# Antibody Fv variants against elongation factor 1-beta

The target is elongation factor 1-beta from Nitrososphaerota.

Target sequence: MAKVLMLIRVMPSDETVDLDGLVDKISKGLPEGIELRESKREPIAFGAESLLMAFTMPDEEGHAYALEEYLRSFPEIQEFVTEFVTRI

Starting Fv, numbered sequentially along each chain: VH: QVQLVESGGGLVKPGGSLRLSCAASGFTFSKYTMNWVRQAPGKGLEWVGRIGYDKDNPTTDHAAPVKGRFAISRDDSENTLYLQMNSLKTEDTAVYYCTTNVFGFVGGTLQIRSVWGQGTMVTVSS VL: DIQMTQSPSSLSASVGDRVTITCRAGQSIEKRLNWYQQKPGKAPKLLIYAASRLASGVPSRFSGSGSGTDFTLTISSLQREDFATYYCQQHSGDDSFGGGTKVEIK

Structure prediction before any mutation:
């Protein structure tokens, strides 16, 4: 079964969001088949950070959509952008 | 150091069988999809198949020319990928590579690189 | 299985030239395309993934573009170490490679 690597940039709702805590919350509730492989905080402006999150999932219809709907359920997330998807 | 090393190539007659091994080191083998790619002498690259990593019985996919004749397996406890080749034909003559793409954050950016073995030669000839 | 048509099959160029190689897919593959470099006697090396993203350690003179069916690998100023054979690979269905483009010294 083929897998894809999906890199997503997550923008928190404000600078008070606990990004390490958000990573934990996201990783614990992931839809079936989706793994969080790595994450990294990235500075974007003075005092503000975003999350880069690397997920893997089966290269099948529905997994990317399920991940996106899952991320939309978090009030701590202002927006997220898929940077790329590639077979891994 | 991330490394893949193929072995088991050799001379075999048409209709014969051969098993290739690919030893992996320097990365978490059990967390990566593995591929076989072959290259006939003087020719281009041809994908042979892949094996996933999700389960005790991970799924495999094979290219049409080898489907039903080749079988891919892995032993995560030995960090080893296998290619069982049966009913070999002269057109299966090639260098066989195992390969994967490893990834990780380095210096705050996600980096991807390919890992390939040196290849092992399989010659199918009368 | 998705057919990949790569062109040209070979080309001659000088150090410093701009080199362009194309791949065409038989059906849309979105951005599911990789480029590889292979030198004689060596295993291939990933240059570009997701049509346009550079793999680790690949010089910025390499760039990829395209989406859907038409894709381009560009070397902006060819270096002596860039004389090699280049392959595209699609991964929308089962993987398949283009036929290759051999870049030779003029």
């Amino acid at each position: 079964m083929a897998k894809v690597l999906m890199l997503i940039r997550v923008m928190p709702s404000d600078e008070t969001v606990d990004l390490d805590g958000l990573v934990d919350k996201i990783s614990k509730g992931l839809p079936e088949g989706i793994e969080l492989r790595e994450s990294k905080r990235e500075p974007i402006a003075f005092g503000a950070e975003s999350l880069l999150m690397a997920f893997t999932m089966p290269d099948e219809e529905g997994h990317a959509y399920a991940l996106e709907e899952y991320l939309r359920s978090f009030p701590e997330i202002q927006e997220f952008v898929t940077e790329f998807v590639t077979r891994i | 150091q991330v490394q893949l090393v193929e072995s088991g190539g050799g001379l075999v007659k048409p209709g014969g069988s051969l098993r290739l091994s690919c030893a992996a080191s320097g990365f978490t083998f059990s967390k990566y999809t593995m591929n076989w790619v072959r290259q006939a002498p003087g020719k281009g690259l041809e994908w042979v198949g892949r094996i996933g990593y999700d389960k005790d019985n991970p799924t495999t996919d094979h290219a049409a020319p080898v489907k039903g004749r080749f079988a891919i397996s892995r032993d995560d406890s030995e960090n080893t990928l296998y290619l069982q080749m049966n009913s070999l034909k002269t057109e299966d003559t090639a260098v066989y590579y195992c390969t994967t793409n490893v990834f990780g954050f380095v210096g705050g950016t996600l980096q991807i690189r390919s890992v390939w073995g040196q290849g092992t030669m399989v010659t199918v000839s009368s | 299985d998705i057919q990949m048509t790569q062109s040209p099959s070979s080309l001659s160029a000088s150090v410093g030239d701009r080199v362009t190689i194309t791949c065409r897919a038989g059906q849309s593959i979105e951005k599911r395309l990789n480029w590889y470099q292979q030198k004689p006697g060596k295993a291939p090396k990933l240059l570009i993934y997701a049509a346009s993203r550079l793999a680790s350690g690949v010089p910025s003179r390499f760039s990829g573009s395209g989406s859907g069916t038409d894709f381009t690998l560009t070397i902006s100023s060819l270096q002596r170490e860039d004389f090699a054979t280049y392959y595209c690979q699609q991964h929308s269905g089962d993987d398949s490679f283009g036929g290759g483009t051999k870049v030779e010294i003029k």

Every structure and binding effect described here is predicted by computation, and none is measured.

## CDR-H1 and CDR-H3 at the target's strands

Variant 1 is H:Lys31Glu (H: marks the binder's heavy chain and L: its light chain; residues without a prefix belong to the target). Predicted affinity annotation: no departure from the starting design, which remains the incumbent. The CDR-H1 lysine forms a salt bridge with Glu35 and a hydrogen bond from its backbone to Arg37. Glutamate keeps that bond and moves the salt bridge to Arg37. With an acid and a base both in reach, either charge appears to find a partner. Elsewhere, H:Thr33 gains a hydrogen bond to the Ile88 backbone and H:Phe105 reaches Leu7.

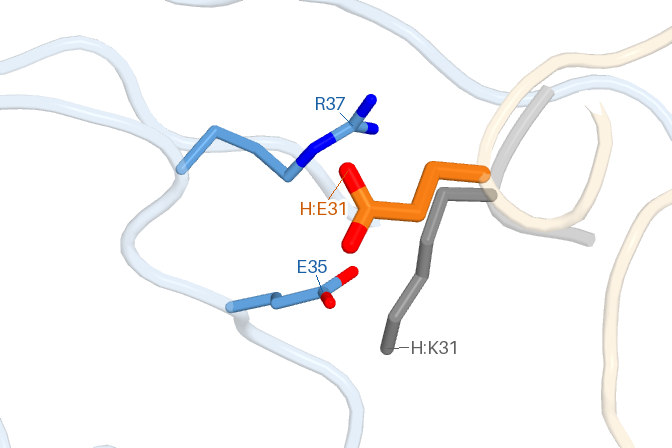
H:Lys31Glu beside Glu35 and Arg37, with the old side chain in gray, the new one in orange and target residues in blue. In every panel, a dashed line is a polar contact in that particular model; the text goes by what most predictions agree on, which may be fewer bonds.

Variant 2 combines H:Thr33Val/H:Thr59Ile/H:Phe105Tyr. Computationally, it binds far less favorably than the incumbent and is dropped. The complex cannot be placed reliably, so only the old contacts offer clues. H:Thr33 grazes Lys3 and Ile88, while H:Thr59 rests on Met1 and hydrogen-bonds to its backbone, which an isoleucine side chain cannot do. H:Phe105 lies against Glu38, Ser39, Lys40 and Leu52, where an added hydroxyl may not fit. Any of the changes could be responsible.

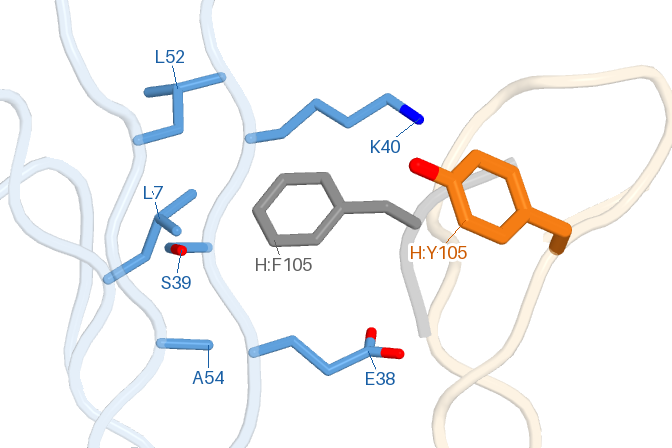
H:Phe105Tyr, with the variant laid onto the earlier design's pose, near Leu7, Glu38, Ser39, Lys40, Leu52 and Ala54.

Here is the call for variant 3, H:Leu110Ile/H:Ile112Val/L:Arg32Lys: predicted binding is sharply down, and the incumbent stays. In CDR-H3, H:Ile110 keeps the leucine's contacts with Leu7 and Phe84. The shorter H:Val112, however, leaves Phe84 and hardly reaches Leu5, both of which the isoleucine covers. In CDR-L1, lysine loses the arginine's salt bridge with Asp59. H:Phe105 picks up Leu7, but these conservative changes together seem to give up too much reach.

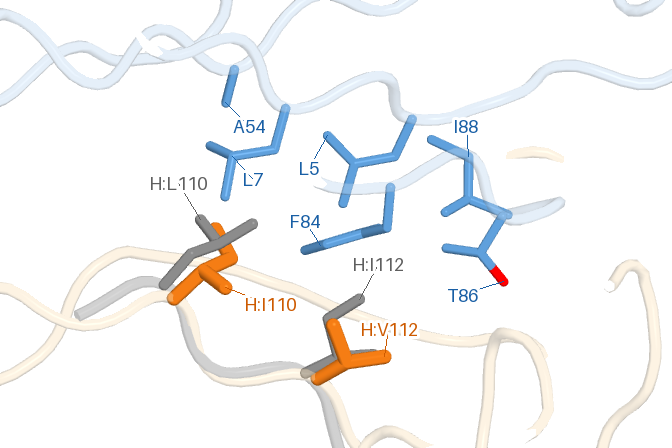
H:Leu110Ile and H:Ile112Val among Leu5, Leu7, Ala54, Phe84, Thr86 and Ile88.

Variant 4 is H:Gly104Glu. Predicted affinity annotation: a decline from the incumbent, so glycine stays. Both residues only brush Glu38, and H:Phe105 again gains Leu7, so the contacts do not account for the loss. An acid near Glu38 may be repelled, or CDR-H3 may need the backbone freedom of glycine.

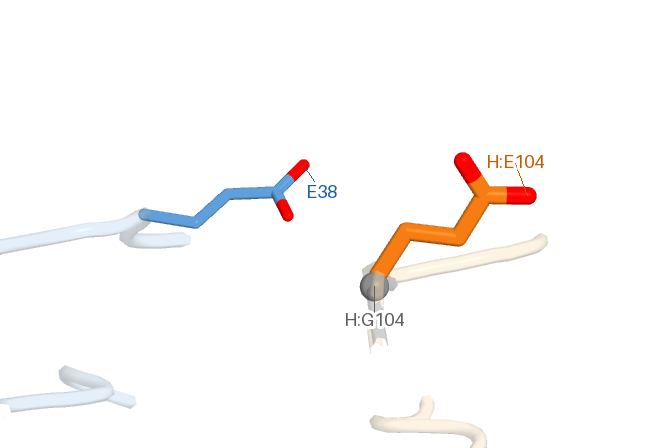
H:Gly104Glu next to Glu38.

Variant 5 carries H:Phe103Ala. In the calculation it binds much less favorably than the incumbent and is set aside. The phenylalanine sits against Leu5, Arg37 and Ile88, and with alanine no dependable pose emerges. Since this change is made alone, it points directly to the ring as an anchor, probably covering nonpolar surface that a methyl group leaves bare.

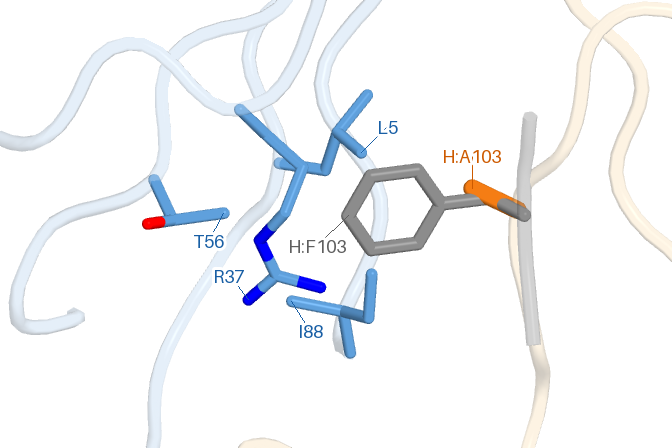
H:Phe103Ala with Leu5, Arg37, Thr56 and Ile88.

## The target's chain ends and neighboring strands

For variant 6, H:Lys31Arg/H:Arg50Glu/H:Tyr53Arg, the call is that predicted binding is far down. The incumbent holds, and the variant's pose is too uncertain to read. In the incumbent, H:Lys31 pairs with Glu35, and H:Arg50 touches Ala2 while lying near the like-charged Arg87. H:Tyr53 leans on Lys3 and hydrogen-bonds to Arg37 and Thr56. Glutamate at H:50 could in principle ease repulsion, whereas arginine at H:53 would bring positive charge toward Lys3 and Arg37. Their separate effects are unknown.

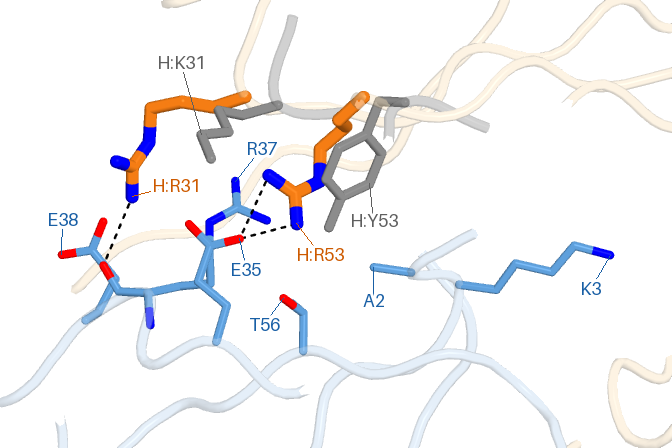
H:Tyr53Arg and H:Lys31Arg near Ala2, Lys3, Glu35, Arg37, Glu38 and Thr56.

Variant 7 is H:Thr33Met/H:Gly52Tyr/L:His91Tyr. Predicted affinity annotation: a steep decline from the incumbent, and nothing is kept. Again there is no trustworthy pose. The original heavy-chain residues make only glancing contact, H:Thr33 with Lys3 and Ile88 and H:Gly52 with Met1. L:His91 lies against Thr86 and Arg87 and bonds to the latter through its backbone. Every replacement is larger, so crowding around the target's termini is a plausible cause.

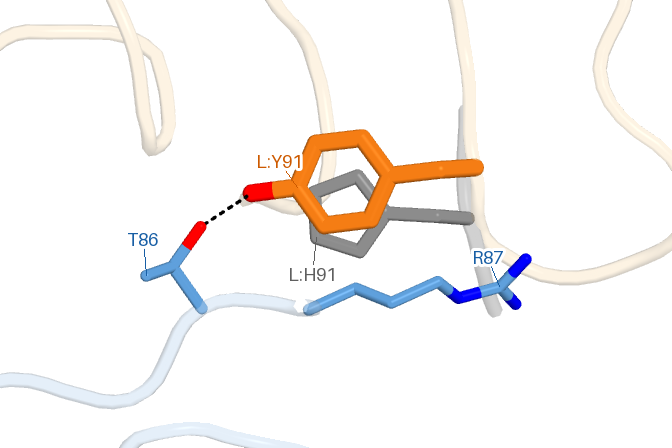
L:His91Tyr beside Thr86 and Arg87.

Variant 8 introduces L:Ser92Arg. Computationally, it binds favorably compared with the incumbent and takes its place. This CDR-L3 position has only marginal contact with Arg87 before and after the change. The one new interaction is remote, a hydrogen bond from H:Thr33 to the Ile88 backbone, and it also appears in variant 1 without benefit. The contacts leave the gain unexplained.

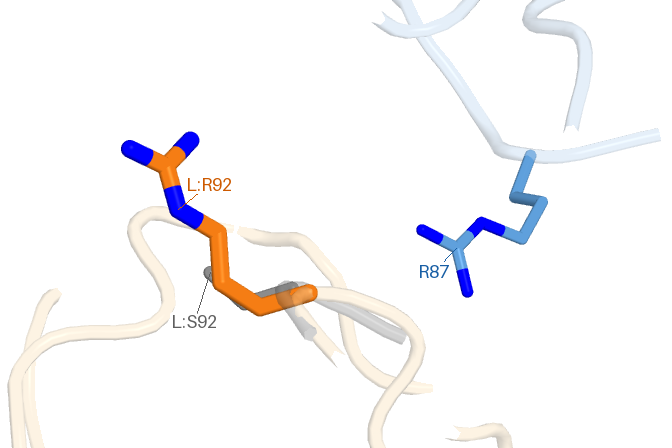
L:Ser92Arg next to Arg87.

The call for variant 9, H:Tyr32Glu/H:Gly107Ala/L:Asp94Gly, is that predicted binding is steeply down, so the incumbent stands. H:Glu32 turns a faint contact with Arg37 into a salt bridge, and L:Gly94 gains a backbone hydrogen bond to Arg87. H:Ala107 loses the glycine's slight touch on Lys40. H:Thr59 adds a backbone bond with Met1 and H:Phe103 reaches Thr56, but H:Tyr53 loses its hydrogen bonds to Arg37 and Thr56, and H:Thr33 its bond to Ile88. The new salt bridge may come at the expense of the existing arrangement around Arg37.

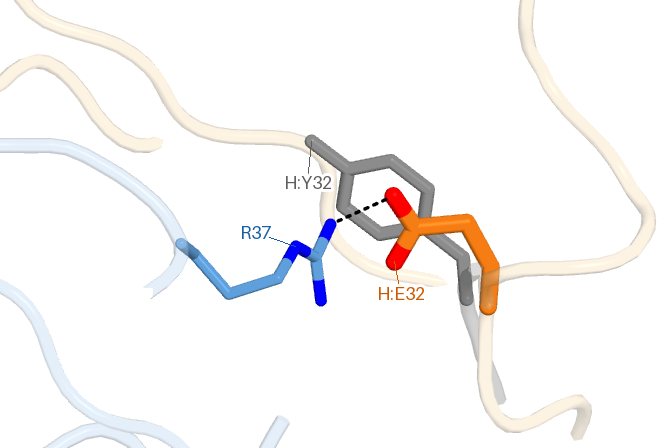
H:Tyr32Glu beside Arg37.

## The CDR-H3 flank and the loops around Met1 and Arg87

Variant 10 is H:Gly108Thr. Predicted affinity annotation: an improvement over the incumbent, which it replaces. Glycine scarcely meets Leu52, whereas threonine settles against Glu42. Nearby, H:Leu110 extends its packing to Ala54, although L:His91 slips off Thr86. A small branched side chain probably adds contact at the edge of the site and may also steady CDR-H3.

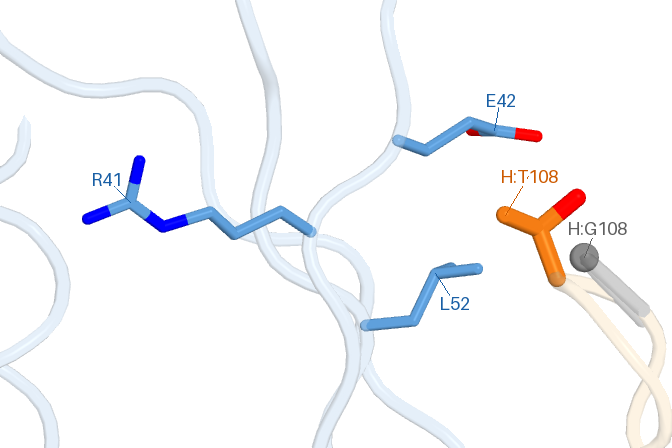
H:Gly108Thr with Arg41, Glu42 and Leu52.

Variant 11 carries H:Gly52Asp. Its computed binding is comparable to the incumbent's, and the change is not adopted. The CDR-H2 glycine has no stable contact in this background, while aspartate touches Met1 and hydrogen-bonds to its backbone. There is evidently room for a side chain, but the new bond may only repay the cost of taking a carboxylate out of water.

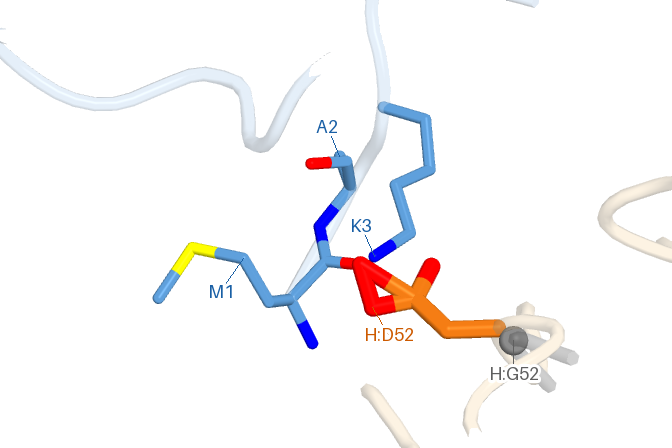
H:Gly52Asp near Met1, Ala2 and Lys3.

For variant 12, H:Tyr32His/H:Arg50Lys/H:Thr59Ser, the call is that predicted binding is far down, and the incumbent remains. H:His32 skims Arg37 as the tyrosine does, H:Lys50 still touches Ala2 near Arg87, and H:Ser59 retains the threonine's interactions with Met1. These unchanged contacts cannot explain the drop. The original side chains may help hold the binder's own loops in shape.

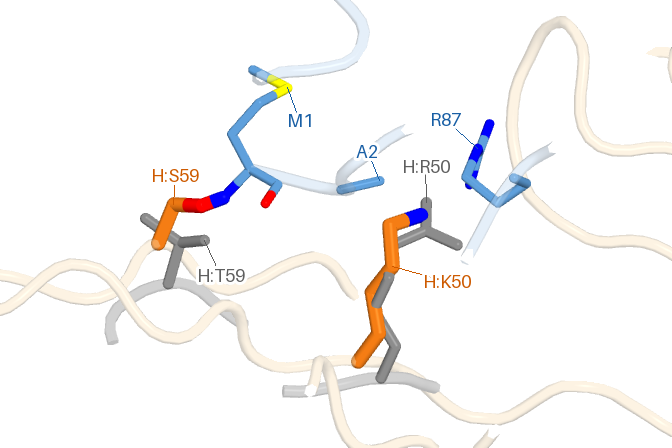
H:Arg50Lys and H:Thr59Ser with Met1, Ala2 and Arg87.

Variant 13 is H:Phe103Trp/L:Ala50Tyr/L:His91Gln. Predicted affinity annotation: a large decline from the incumbent, and the set is discarded. Locally, each change adds something. Tryptophan keeps the phenylalanine's partners and reaches Ala54, and L:Tyr50 presses on Phe84 and Val85, which alanine only grazes. L:Gln91 adds hydrogen bonds to Thr86 and the Arg87 backbone, and the L:Arg92 backbone bonds to Arg87. However, H:Phe105 loses Ser39 and its backbone bond to Glu38, while H:Leu110 loses Ala54. The extra bulk may be pushing CDR-H3 out of position.

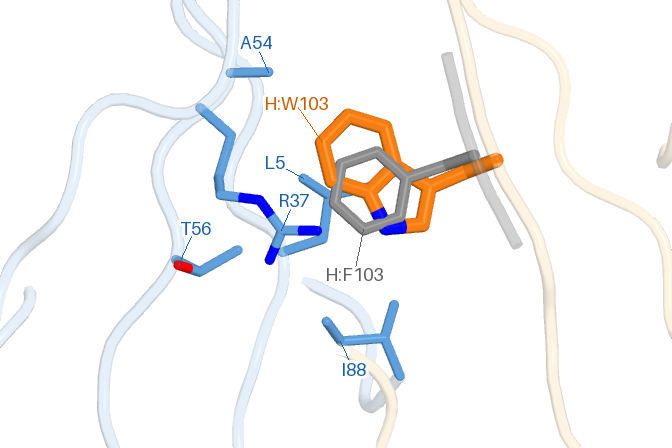
H:Phe103Trp among Leu5, Arg37, Ala54, Thr56 and Ile88.

Variant 14 brings together H:Gly52Asn/H:Asn101Lys/L:His91Asp. Computationally, it binds more favorably than the incumbent, and all its changes are carried forward. Where glycine has no lasting contact, H:Asn52 hydrogen-bonds to the Met1 backbone and rests on Lys3. H:Lys101 lies against Ile88, which the asparagine hardly reaches, and bonds to the Arg87 backbone. L:Asp91 preserves the histidine's contacts with Arg87 and adds a bond to its backbone. H:Asp61 also engages the Met1 backbone, and the L:Arg92 backbone engages Arg87. Both ends of the target seem more firmly held, though no single change can be credited.

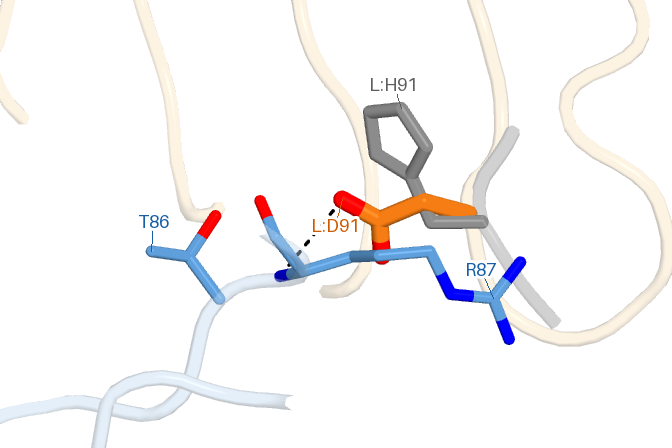
L:His91Asp beside Thr86 and Arg87.

## The polar rim

Here is the call for variant 15, H:Tyr32Glu/H:Asn52Lys/L:Arg32Phe: predicted binding is down, and the incumbent is retained. H:Glu32 again forms a salt bridge with Arg37. H:Lys52 keeps the Met1 backbone bond but shifts its packing from Lys3 to Met1 and Ala2. L:Phe32 trades the Asp59 salt bridge, and the arginine's like-charge approach to Arg87, for packing on Val85, Thr86 and Arg87. H:Phe105 gains Leu7, but H:Asp54 loses its salt bridge with Lys3. As in variant 9, H:Tyr53 loses its bonds to Arg37 and Thr56, which suggests that the shared H:Glu32 disturbs them.

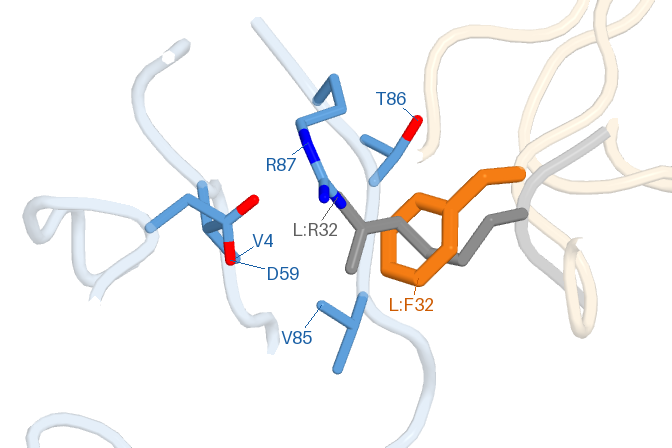
L:Arg32Phe with Val4, Asp59, Val85, Thr86 and Arg87.

Variant 16 repeats H:Lys31Glu in the current background. Predicted affinity annotation: no real departure from the incumbent, so lysine stays. The salt bridge once more moves from Glu35 to Arg37 with the backbone bond intact, and L:Asp94 gains a backbone bond to Arg87. The result again fits an even exchange of partners.

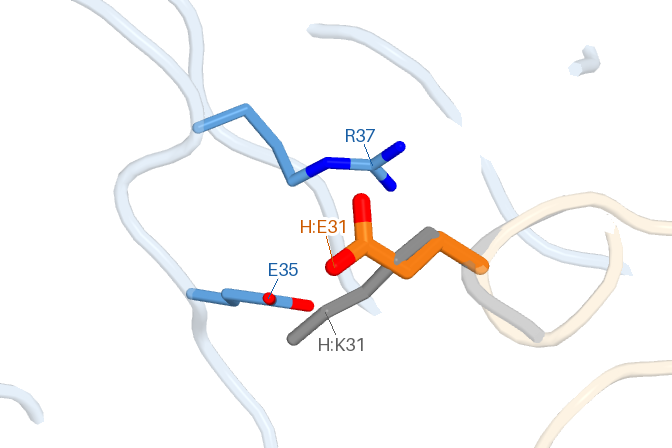
H:Lys31Glu with Glu35 and Arg37.

Variant 17 carries L:Arg53Asn. Computationally, it binds comparably to the incumbent and is not taken up. The CDR-L2 arginine lies on Glu83 and Phe84, forming a salt bridge with Glu83 and a hydrogen bond to its backbone. Asparagine keeps only a light touch on Phe84. These contacts seem to be worth little, perhaps because water competes well for them at the rim.

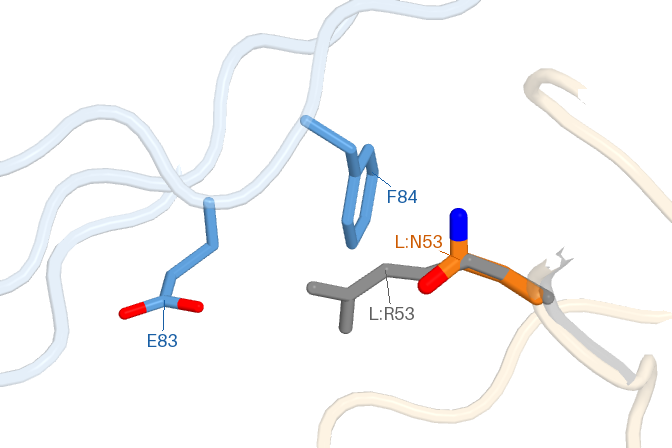
L:Arg53Asn near Glu83 and Phe84.

The call for variant 18, H:Tyr53Phe/H:Thr108Ile/L:Asp94Leu, is that predicted binding is flat, leaving the incumbent in place. H:Phe53 gives up the hydroxyl's bonds to Arg37 and Thr56 but lies against both Lys3 and Thr56. H:Ile108 meets Glu42 as threonine does. L:Leu94 loses a slight contact with Arg87, and L:Asp91 loses its bond to that residue's backbone. Packing may be compensating for the lost bonds. Their loss alone is therefore a doubtful explanation for variants 9 and 15.

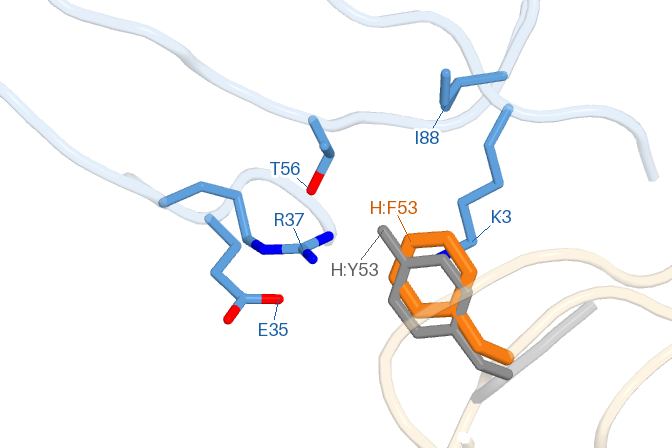
H:Tyr53Phe among Lys3, Glu35, Arg37, Thr56 and Ile88.

## The whole interface

The best design overall is variant 14, which carries H:Gly52Asn/H:Asn101Lys/H:Gly108Thr/L:His91Asp/L:Ser92Arg. It is predicted to bind far better than the starting Fv, and its interface is modelled with confidence.

Final Fv: VH: QVQLVESGGGLVKPGGSLRLSCAASGFTFSKYTMNWVRQAPGKGLEWVGRINYDKDNPTTDHAAPVKGRFAISRDDSENTLYLQMNSLKTEDTAVYYCTTKVFGFVGTTLQIRSVWGQGTMVTVSS VL: DIQMTQSPSSLSASVGDRVTITCRAGQSIEKRLNWYQQKPGKAPKLLIYAASRLASGVPSRFSGSGSGTDFTLTISSLQREDFATYYCQQDRGDDSFGGGTKVEIK

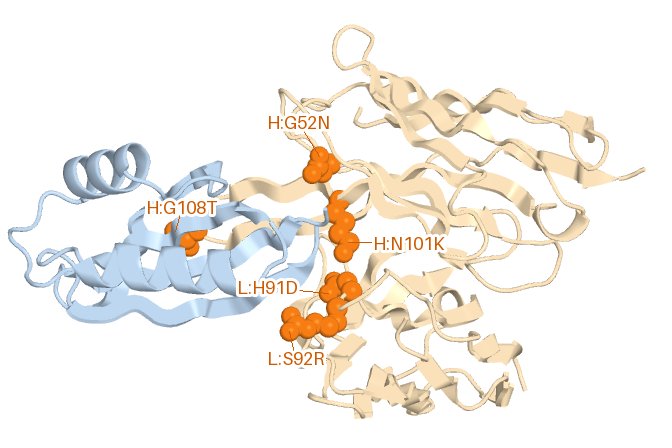
The whole final complex, with the target in pale blue, the binder in pale orange and side chains that differ from the start as orange spheres.

The predictions favor a closely fitted hydrophobic CDR-H3 on the target's strands. The clearest need is the H:Phe103 ring over Leu5, Arg37 and Ile88. H:Phe105 covers Glu38 to Lys40 and Leu52, while H:Leu110 and H:Ile112 together cover Leu5, Leu7, Ala54 and Phe84. Glycine is preferred to glutamate at H:104, and a branched side chain suits H:108 beside Glu42.

At the target's termini, the predictions favor polar side chains that reach exposed backbone. H:Asn52, H:Thr59 and H:Asp61 bond to Met1, and H:Lys101 and L:Asp91 bond to Arg87. Salt bridges join H:Asp54 to Lys3, L:Asp95 to Arg87 and L:Arg32 to Asp59. Arginine is favored at L:92 for reasons that remain unclear. There is latitude at H:31, which accepts either charge, at L:53, and apparently at H:53 for tyrosine or phenylalanine.

The predictions argue against removing the H:103 ring or placing an acid at H:104. On the weaker evidence of combined changes, they also disfavor shortening H:112, replacing H:Tyr32 or either of H:Arg50 and L:Arg32, and adding several bulky side chains at once. New contacts are a poor guide when they displace the ones already holding the interface.